Student: The target is a DUF4007 domain-containing protein: MKNRQSRLDTMERLGFKQSKAGAHLARTMMLDELTSLLAYVDRLEATRADYEKAIKEDNCLGKPSAKARALTARHLVDLYALDPSVALFRNLLFFWKRDPEGRKLLALLCAYARDPILRLSAPIIQNSSPGQAISTQDMADLIEKTFPGRFSPAMLKSAAQNLNGTWTSSGHLIGKRNKFRSKASPTAGAVAYALLLGYLTGAGGLGLFGTEYASLLDCGRDKAIDLAEEAARRGWITFKRVGDVIELGFRNLTTDTEREWLRELC

The starting binder is a nanobody, numbered sequentially along its chain: EVQLVESGGGLVQAGGSLRLFCAASGFTVRHSYIAWLRQAPGKRREWVALIDSIEFTAYADSVKDRFTISRDNAKNTVSLQMNSLKPEDTAIYFCARFELGGGFLWGQGTQVTVSS

Predicted structure:
């Protein structure tokens, strides 16, 4: 109990969300809105209040009403925190700017860490072979079985469509009306971010490649290591191999305070 | 070699309890997304319970409030405590982990039989 609660508190401070209703009950991971928002608010020091002002007051996302703007801001905060003091969002920004081809996976990884409904759906995707059809009904059934009687059939259908929409935006699914398992396209930044998420939960060494975050990259270990080495060549992470031992470092992506929190969990 | 081995299955009377274990080798359960699934005779494999690396847990409605998934990091195991067992819980129980590159790593399963 003591160590579990302390770890959960630390994970929440880093930006992970363990439980609570996720944004996918009402929205996708909103990749287009995130892209527009980060293009509009192009400042490293921007606070959550700055992002909220851009959405609500400047209407940078072009929503038709004040209520729509407020809901949009709330969901984007739920998905991404929009707070650079939070490690998950600060590093999303870091890689977003430096690895534009990885943005689909970067957004997915951050949303996945923060949305329990999205996490709940991952087994459906991961237990499917490329080309296999993915049914909206399977997603809806999973939600209903997990939260029986909580949602109307229309709400279940909408949530399932949002989940499939997110997995399509990330590249794990392809199609419009009918969805099929595809393979995501990992990049050096997406790999580095996935490894960082594992590190923040306490993984190290080769164990960083065996986490649930690494599994979302849709590539084998050799490919993931190659991309991690590329990320290291770009100076984003440190990567050292001595014989069969791999060491990765994330000092450039974490603060002294965050590393102190992680040490206290040991 | 990465492996999952289930144990703890057996025959139990309705209303009884049983605790299943999933022992991992070659990886650490603390940082893994682990699920329990079950397959009754003539039926499809169905999801039962899951636990992720930040301690999010979820249960199928049919087992909610009766089953508890937990993790023992020191022993590198995941367990499923099953209380108030019903004949409908009779199945082969599997644990599974997300495989790097997609899919699941499966154990071989352990039989649970609940008599009326």
């Amino acid at each position: 109990m003591k160590n579990r609660q302390s770890r959960l508190d630390t994970m929440e401070r880093l930006g992970f969300k363990q439980s609570k209703a996720g944004a996918h009950l009402a929205r996708t991971m909103m990749l287009d809105e995130l892209t527009s928002l980060l293009a509009y608010v192009d400042r490293l020091e921007a606070t959550r209040a700055d992002y909220e002002k851009a959405i609500k007051e400047d209407n940078c996302l072009g929503k038709p009403s004040a209520k729509a703007r407020a809901l949009t801001a709330r969901h984007l905060v739920d998905l991404y925190a929009l707070d650079p003091s939070v490690a998950l969002f600060r590093n999303l920004l870091f890689f977003w700017k430096r690895d534009p081809e990885g943005r689909k996976l970067l957004a997915l990884l951050c949303a996945y860490a923060r949305d329990p409904i999205l996490r709940l759906s991952a087994p459906i995707i991961q237990n499917s072979s490329p080309g296999q059809a993915i049914s909206t009904q399977d997603m809806a059934d999973l939600i209903e079985k997990t939260f029986p009687g909580r949602f109307s059939p229309a709400m279940l259908k909408s949530a399932a469509q949002n989940l499939n929409g997110t997995w399509t935006s990330s590249g794990h699914l392809i199609g419009k009306r009918n969805k099929f398992r595809s393979k995501a396209s990992p990049t050096a930044g997406a790999v580095a971010y996935a490894l960082l998420l594992g590190y923040l939960t306490g993984a190290g060494g080769l164990g960083l490649f065996g986490t649930e975050y690494a599994s979302l990259l849709d590539c084998g270990r050799d490919k993931a290591i190659d991309l991690a080495e590329e990320a290291a060549r770009r100076g984003w992470i440190t990567f050292k191999r001595v014989g069969d031992v791999i060491e990765l470092g994330f000092r450039n992506l974490t603060t002294d305070t965050e590393r102190e929190w992680l040490r206290e969990l040991c | 070699e990465v492996q999952l081995v289930e144990s703890g299955g057996g025959l139990v009377q309705a209303g009884g309890s049983l605790r299943l274990f999933c022992a991992a080798s070659g990886f650490t359960v603390r940082h893994s997304y682990i699920a329990w699934l079950r397959q009754a005779p003539g039926k499809r494999r169905e999801w039962v319970a899951l636990i992720d690396s930040i301690e999010f847990t979820a249960y199928a409605d049919s087992v909610k409030d009766r089953f508890t998934i937990s993790r023992d990091n020191a022993k590198n195991t995941v367990s499923l405590q099953m209380n108030s067992l019903k004949p409908e819980d009779t199945a082969i129980y599997f644990c599974a982990r997300f495989e790097l590159g997609g899919g699941f790593l499966w154990g071989q399963g352990t039989q649970v039989t609940v008599s009326s």

All structures and binding outcomes here are computed predictions, not measurements.

What happens when the binder takes the replacements D52N and A58D?

Tutor: The modelled interaction gets much weaker than the starting design's. In CDR2, D52 forms a salt bridge with target R119, which neutral asparagine cannot keep, while A58D puts a charge near target L120. Either could be costly, but the variant has no dependable pose to inspect.

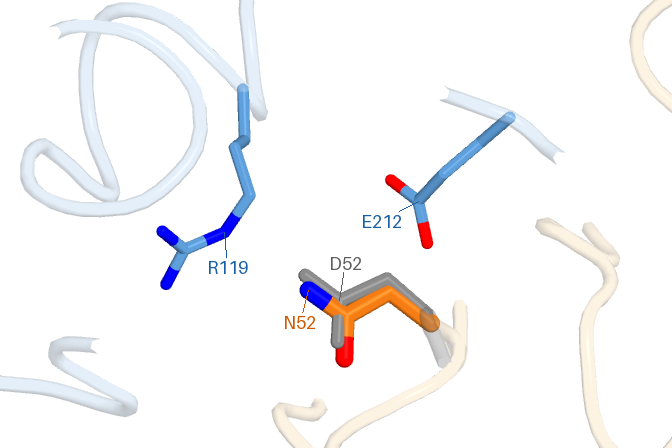
D52N is overlaid on the earlier pose near target R119 and E212, with the old side chain gray, the new one orange and target residues blue. The close-ups each come from a single predicted structure, whose polar contacts are dashed; the text follows the consensus of the predictions, so the two can differ.

Student: What about Y33E with F98I?

Tutor: This variant also weakens the modelled interaction greatly. Y33 in CDR1 hydrogen-bonds to the backbone of target R119, and both it and F98 in CDR3 rest against target P123 and E212. The new contacts are uncertain, though E212 might repel a glutamate.

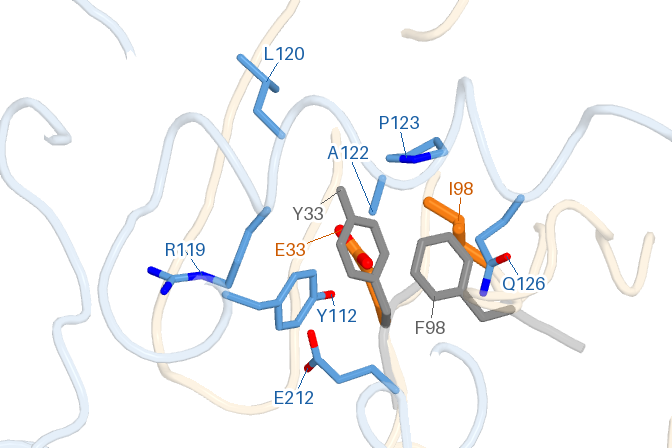
Y33E and F98I are laid onto the earlier pose beside target R119, P123 and E212.

Student: And S53W with F98L?

Tutor: Again the modelled interaction is far weaker than at the start. The small S53 in CDR2 hydrogen-bonds with target R7, E212 and Y213, so tryptophan may crowd a tight polar site. With no reliable placement, this variant alone cannot separate that effect from F98L.

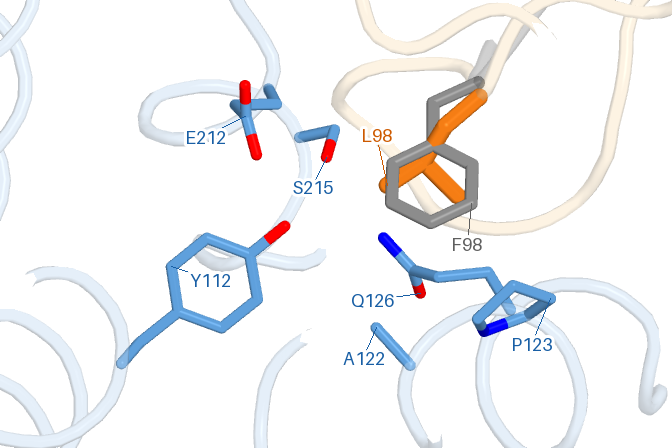
F98L is superimposed on the earlier pose near target A122, P123 and Q126.

Student: How do L100W and G103T in CDR3 fare?

Tutor: They make the modelled interaction much weaker. Binder L100 nestles among target F209, A214, G220 and R221, and binder G103 shares a backbone hydrogen bond with target Q126. Larger side chains may not fit these spots, though where they end up is unclear.

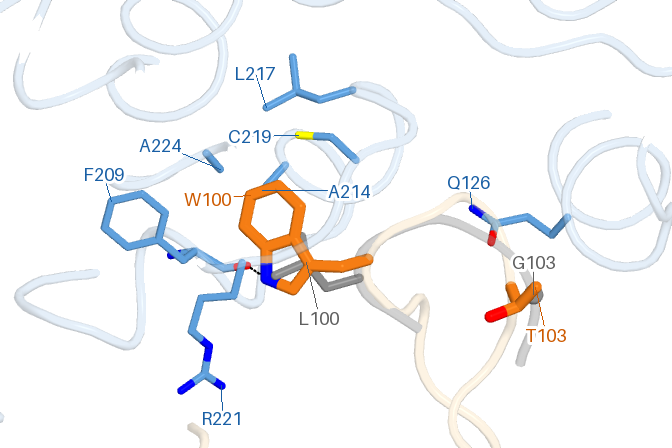
L100W and G103T appear with target Q126, F209, A214 and R221.

Student: What do Y33D, L50R and F56Y do?

Tutor: The modelled interaction weakens sharply, and no convincing pose emerges. Aspartate removes the ring at binder position 33 and could bring negative charge near target E212. In CDR2, L50 originally grazes target L120 and F56 leans on target P116, so those replacements may contribute too.

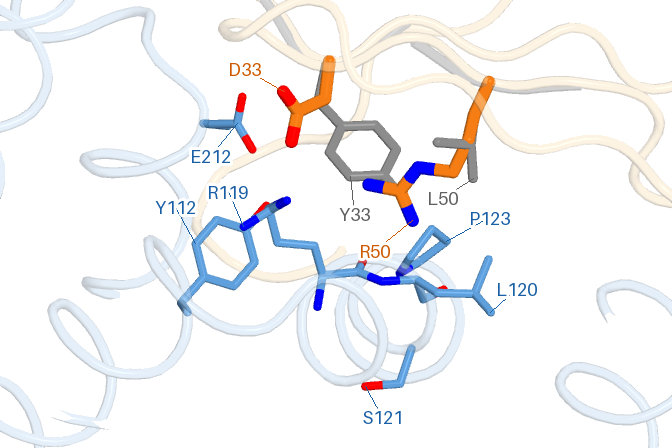
Y33D and L50R are overlaid on the earlier pose beside target R119, L120 and E212.

Student: What follows from E55H and F56K?

Tutor: A much weaker modelled interaction. Binder E55 forms a salt bridge with target R4, and binder F56 covers target P116. Removing an acid and adding a lysine probably suits this arginine-rich area poorly, although the new arrangement is unresolved.

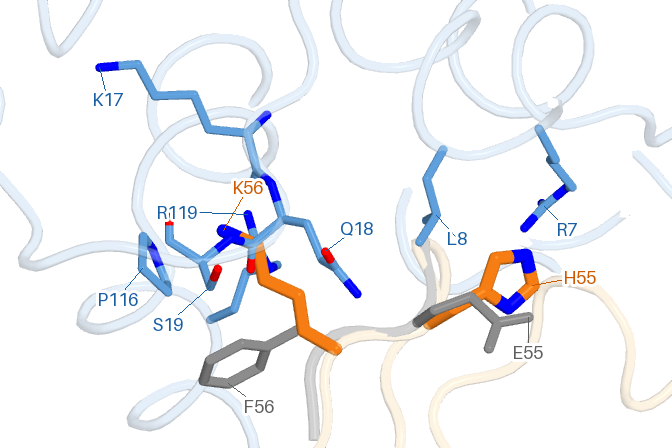
E55H and F56K are laid onto the earlier pose near target R7, Q18 and P116.

Student: How about H31Q with F98W?

Tutor: The modelled interaction gets weaker, though less drastically. H31 in CDR1 lies against target G202 and A203, hydrogen-bonding to the G202 backbone. Glutamine may cover that patch less well, or tryptophan may be too bulky beside target P123. No trustworthy pose settles it.

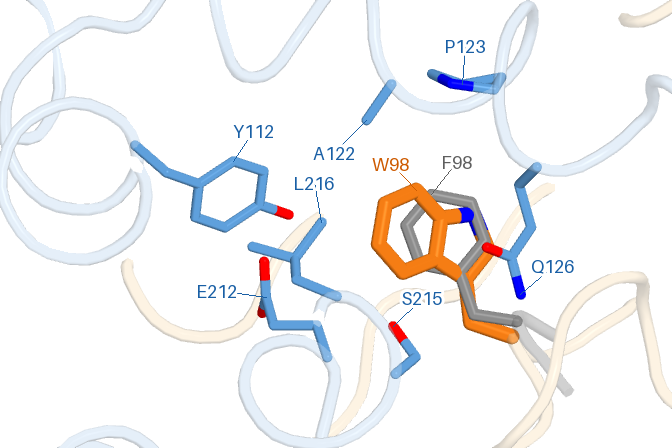
F98W is shown among target A122, P123, Q126 and E212.

Student: And E99D with G103L?

Tutor: That pair leaves the modelled interaction far weaker, with the binder's placement in doubt. Binder E99 only brushes target S215, whereas G103 bonds to the backbone of target Q126. Both variants replacing this glycine lose ground, suggesting its small size or flexibility matters, though neither changes it alone.

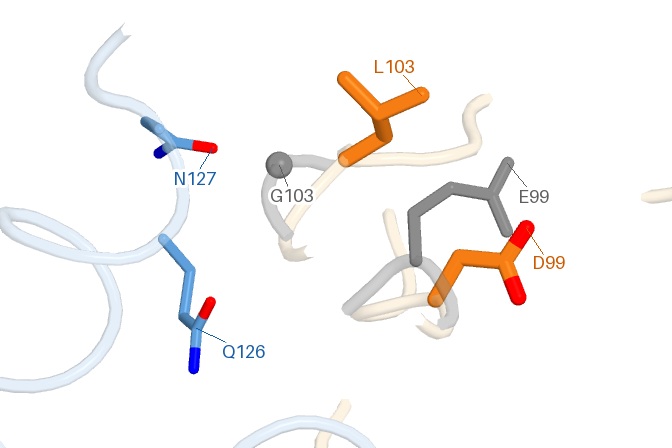
E99D and G103L are drawn with target Q126 and N127.

Student: What comes of R30H and S53N?

Tutor: The modelled interaction is much weaker. R30H removes a positive charge close to target R7, which sounds helpful, but asparagine may disrupt the serine's hydrogen bonds to target E212 and Y213. That would fit the S53W variant, although the new contacts cannot be read reliably.

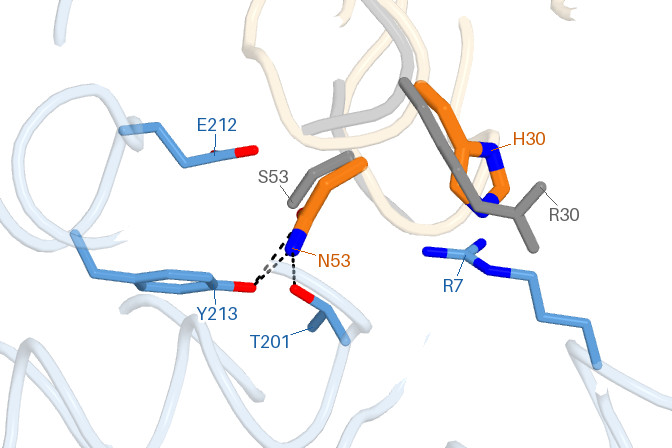
R30H and S53N appear beside target R7, E212 and Y213.

Student: What about R30S with Y33K?

Tutor: The modelled interaction is essentially unchanged, so the starting sequence remains the best design so far. Binder S30 barely reaches target R7. K33 keeps the hydrogen bond to the target's R119 backbone, adds one to Y112 and lies against E212, whose charge should suit lysine. Binder S32 also gains a bond to the backbone of target G210, but binder E55 and F98 lose some packing, perhaps cancelling the gains.

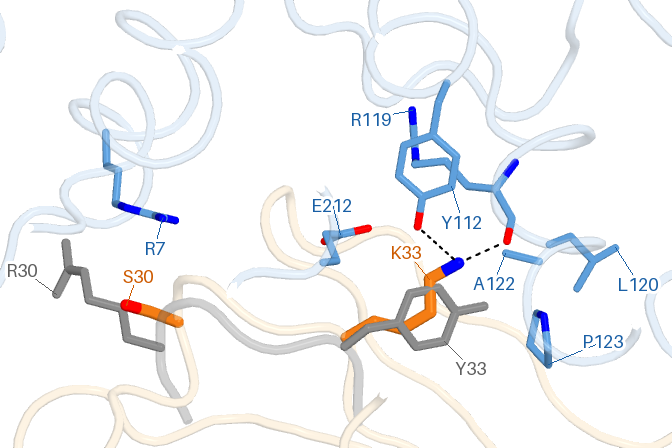
R30S and Y33K are shown with target R7, Y112, R119 and E212.

Student: How do D52E and I54Y turn out?

Tutor: They weaken the modelled interaction greatly. Binder I54 fits against target M11, F16 and R119, where tyrosine may be too large. Glutamate keeps the charge at binder position 52, but its extra length could misalign the salt bridge to R119. Both ideas are tentative without a credible pose.

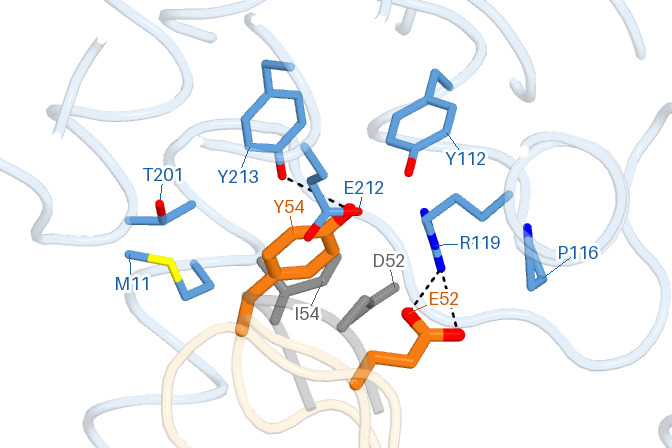
D52E and I54Y are drawn near target M11, R119 and E212.

Student: And L50R, F56W and A58I together?

Tutor: The modelled interaction gets weaker. All three enlarge CDR2 side chains, which originally sit near target L120, P116 and T146. Crowding is plausible, as is repulsion between the new arginine and target R119, but the geometry is too uncertain to say.

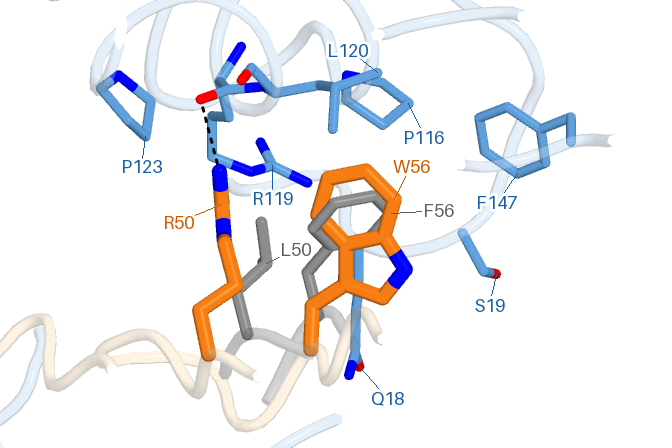
L50R and F56W appear with target P116, R119 and L120.

Student: What happens with H31I and L100M?

Tutor: The modelled interaction gets much stronger, and this becomes the best design so far. Binder I31 gives up histidine's hydrogen bond but still covers target G202 and A203, suggesting nonpolar contact is enough there. M100 keeps target A214, G220 and R221 and trades F209 for C219; its flexible chain may follow that surface more easily. Elsewhere, binder I54 gains contact with target Q18, and binder F56 with target S19. Neither replacement can be credited alone.

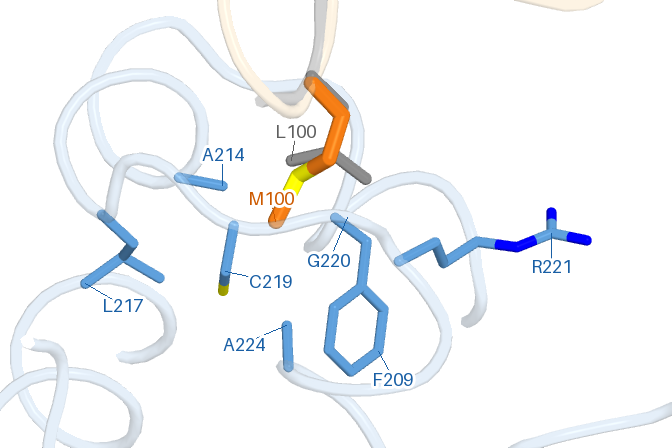
L100M is shown among target F209, A214, C219, G220 and R221.

Student: Building on that, what do Y59H and F104L do?

Tutor: They strengthen the modelled interaction, and both are carried forward. Position 59 in CDR2 only skims target K145 and T146 with either residue. In CDR3, L104 keeps contact with target N127 but loses P123. These local contacts do not explain the gain. It may be indirect, since binder Y33 now presses against target R119 and binder R97 hydrogen-bonds to the backbone of target G210.

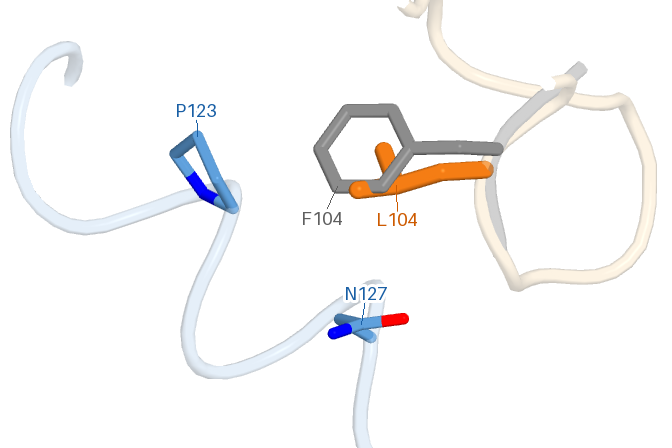
F104L is drawn beside target P123 and N127.

Student: What about adding I31F, I54L and F98L?

Tutor: The modelled interaction is stronger than with the best design so far, so all three stay. Binder F31 extends across target T201 and T211 as well as G202 and A203, and its backbone hydrogen-bonds to that of target E212. L54 keeps target M11, F16 and Q18, loses R119 and gains a backbone hydrogen bond to Q18. The smaller L98 holds target A122, P123 and Q126 but releases E212 and S215.

Binder Y33 also gains a bond to the backbone of target L120, while binder S53 loses its bond to target Y213, and binder E55 and M100 shed some packing. The ring's wider coverage and the new bonds may outweigh those losses, though no replacement is isolated. Since F98L is tolerated here, S53W looks the likelier culprit in their earlier pairing.

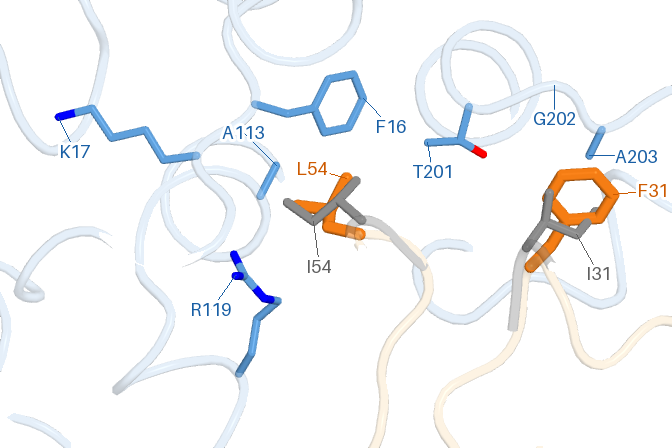
I31F and I54L appear with target F16, R119, T201, G202 and A203.

Student: Which design is best overall?

Tutor: This last variant, whose modelled interaction is far stronger than the starting design's, with a confidently predicted interface. It carries H31F, I54L, Y59H, F98L, L100M and F104L: EVQLVESGGGLVQAGGSLRLFCAASGFTVRFSYIAWLRQAPGKRREWVALIDSLEFTAHADSVKDRFTISRDNAKNTVSLQMNSLKPEDTAIYFCARLEMGGGLLWGQGTQVTVSS

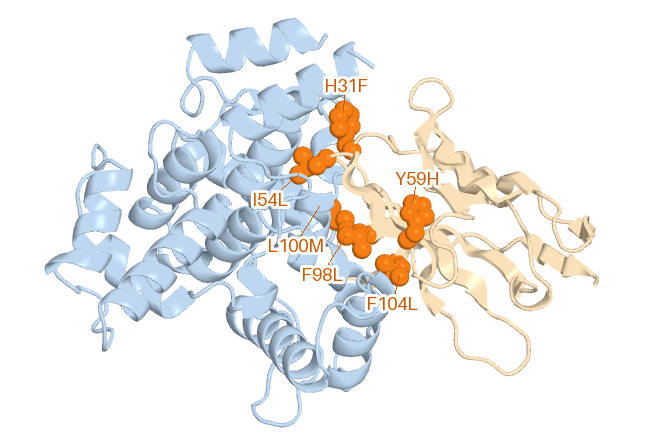
The whole final complex shows the target in pale blue and the binder in pale orange, with side chains that differ from the start as orange spheres.

Student: So what does this target want from a binder?

Tutor: The predictions favor well-fitted nonpolar side chains: phenylalanine at binder position 31 over target T201 to A203, leucine at 54 against target M11 and F16, leucine at 98 beside target P123, and methionine at 100 near target A214 and R221.

They also favor keeping the binder's polar anchors. D52 and E55 pair with target arginines, the small S53 bonds to target E212, and Y33 reaches the target backbone, a role lysine may also fill. Binder G101 and G103 make backbone bonds with target C219 and Q126.

Since replacements always come in groups, the cautions are inferences. In the binder, the predictions disfavor acids at 33, larger residues at 53 or 103, tyrosine at 54, tryptophan at 98 or 100, arginine at 50, and changes to D52, E55 or F56.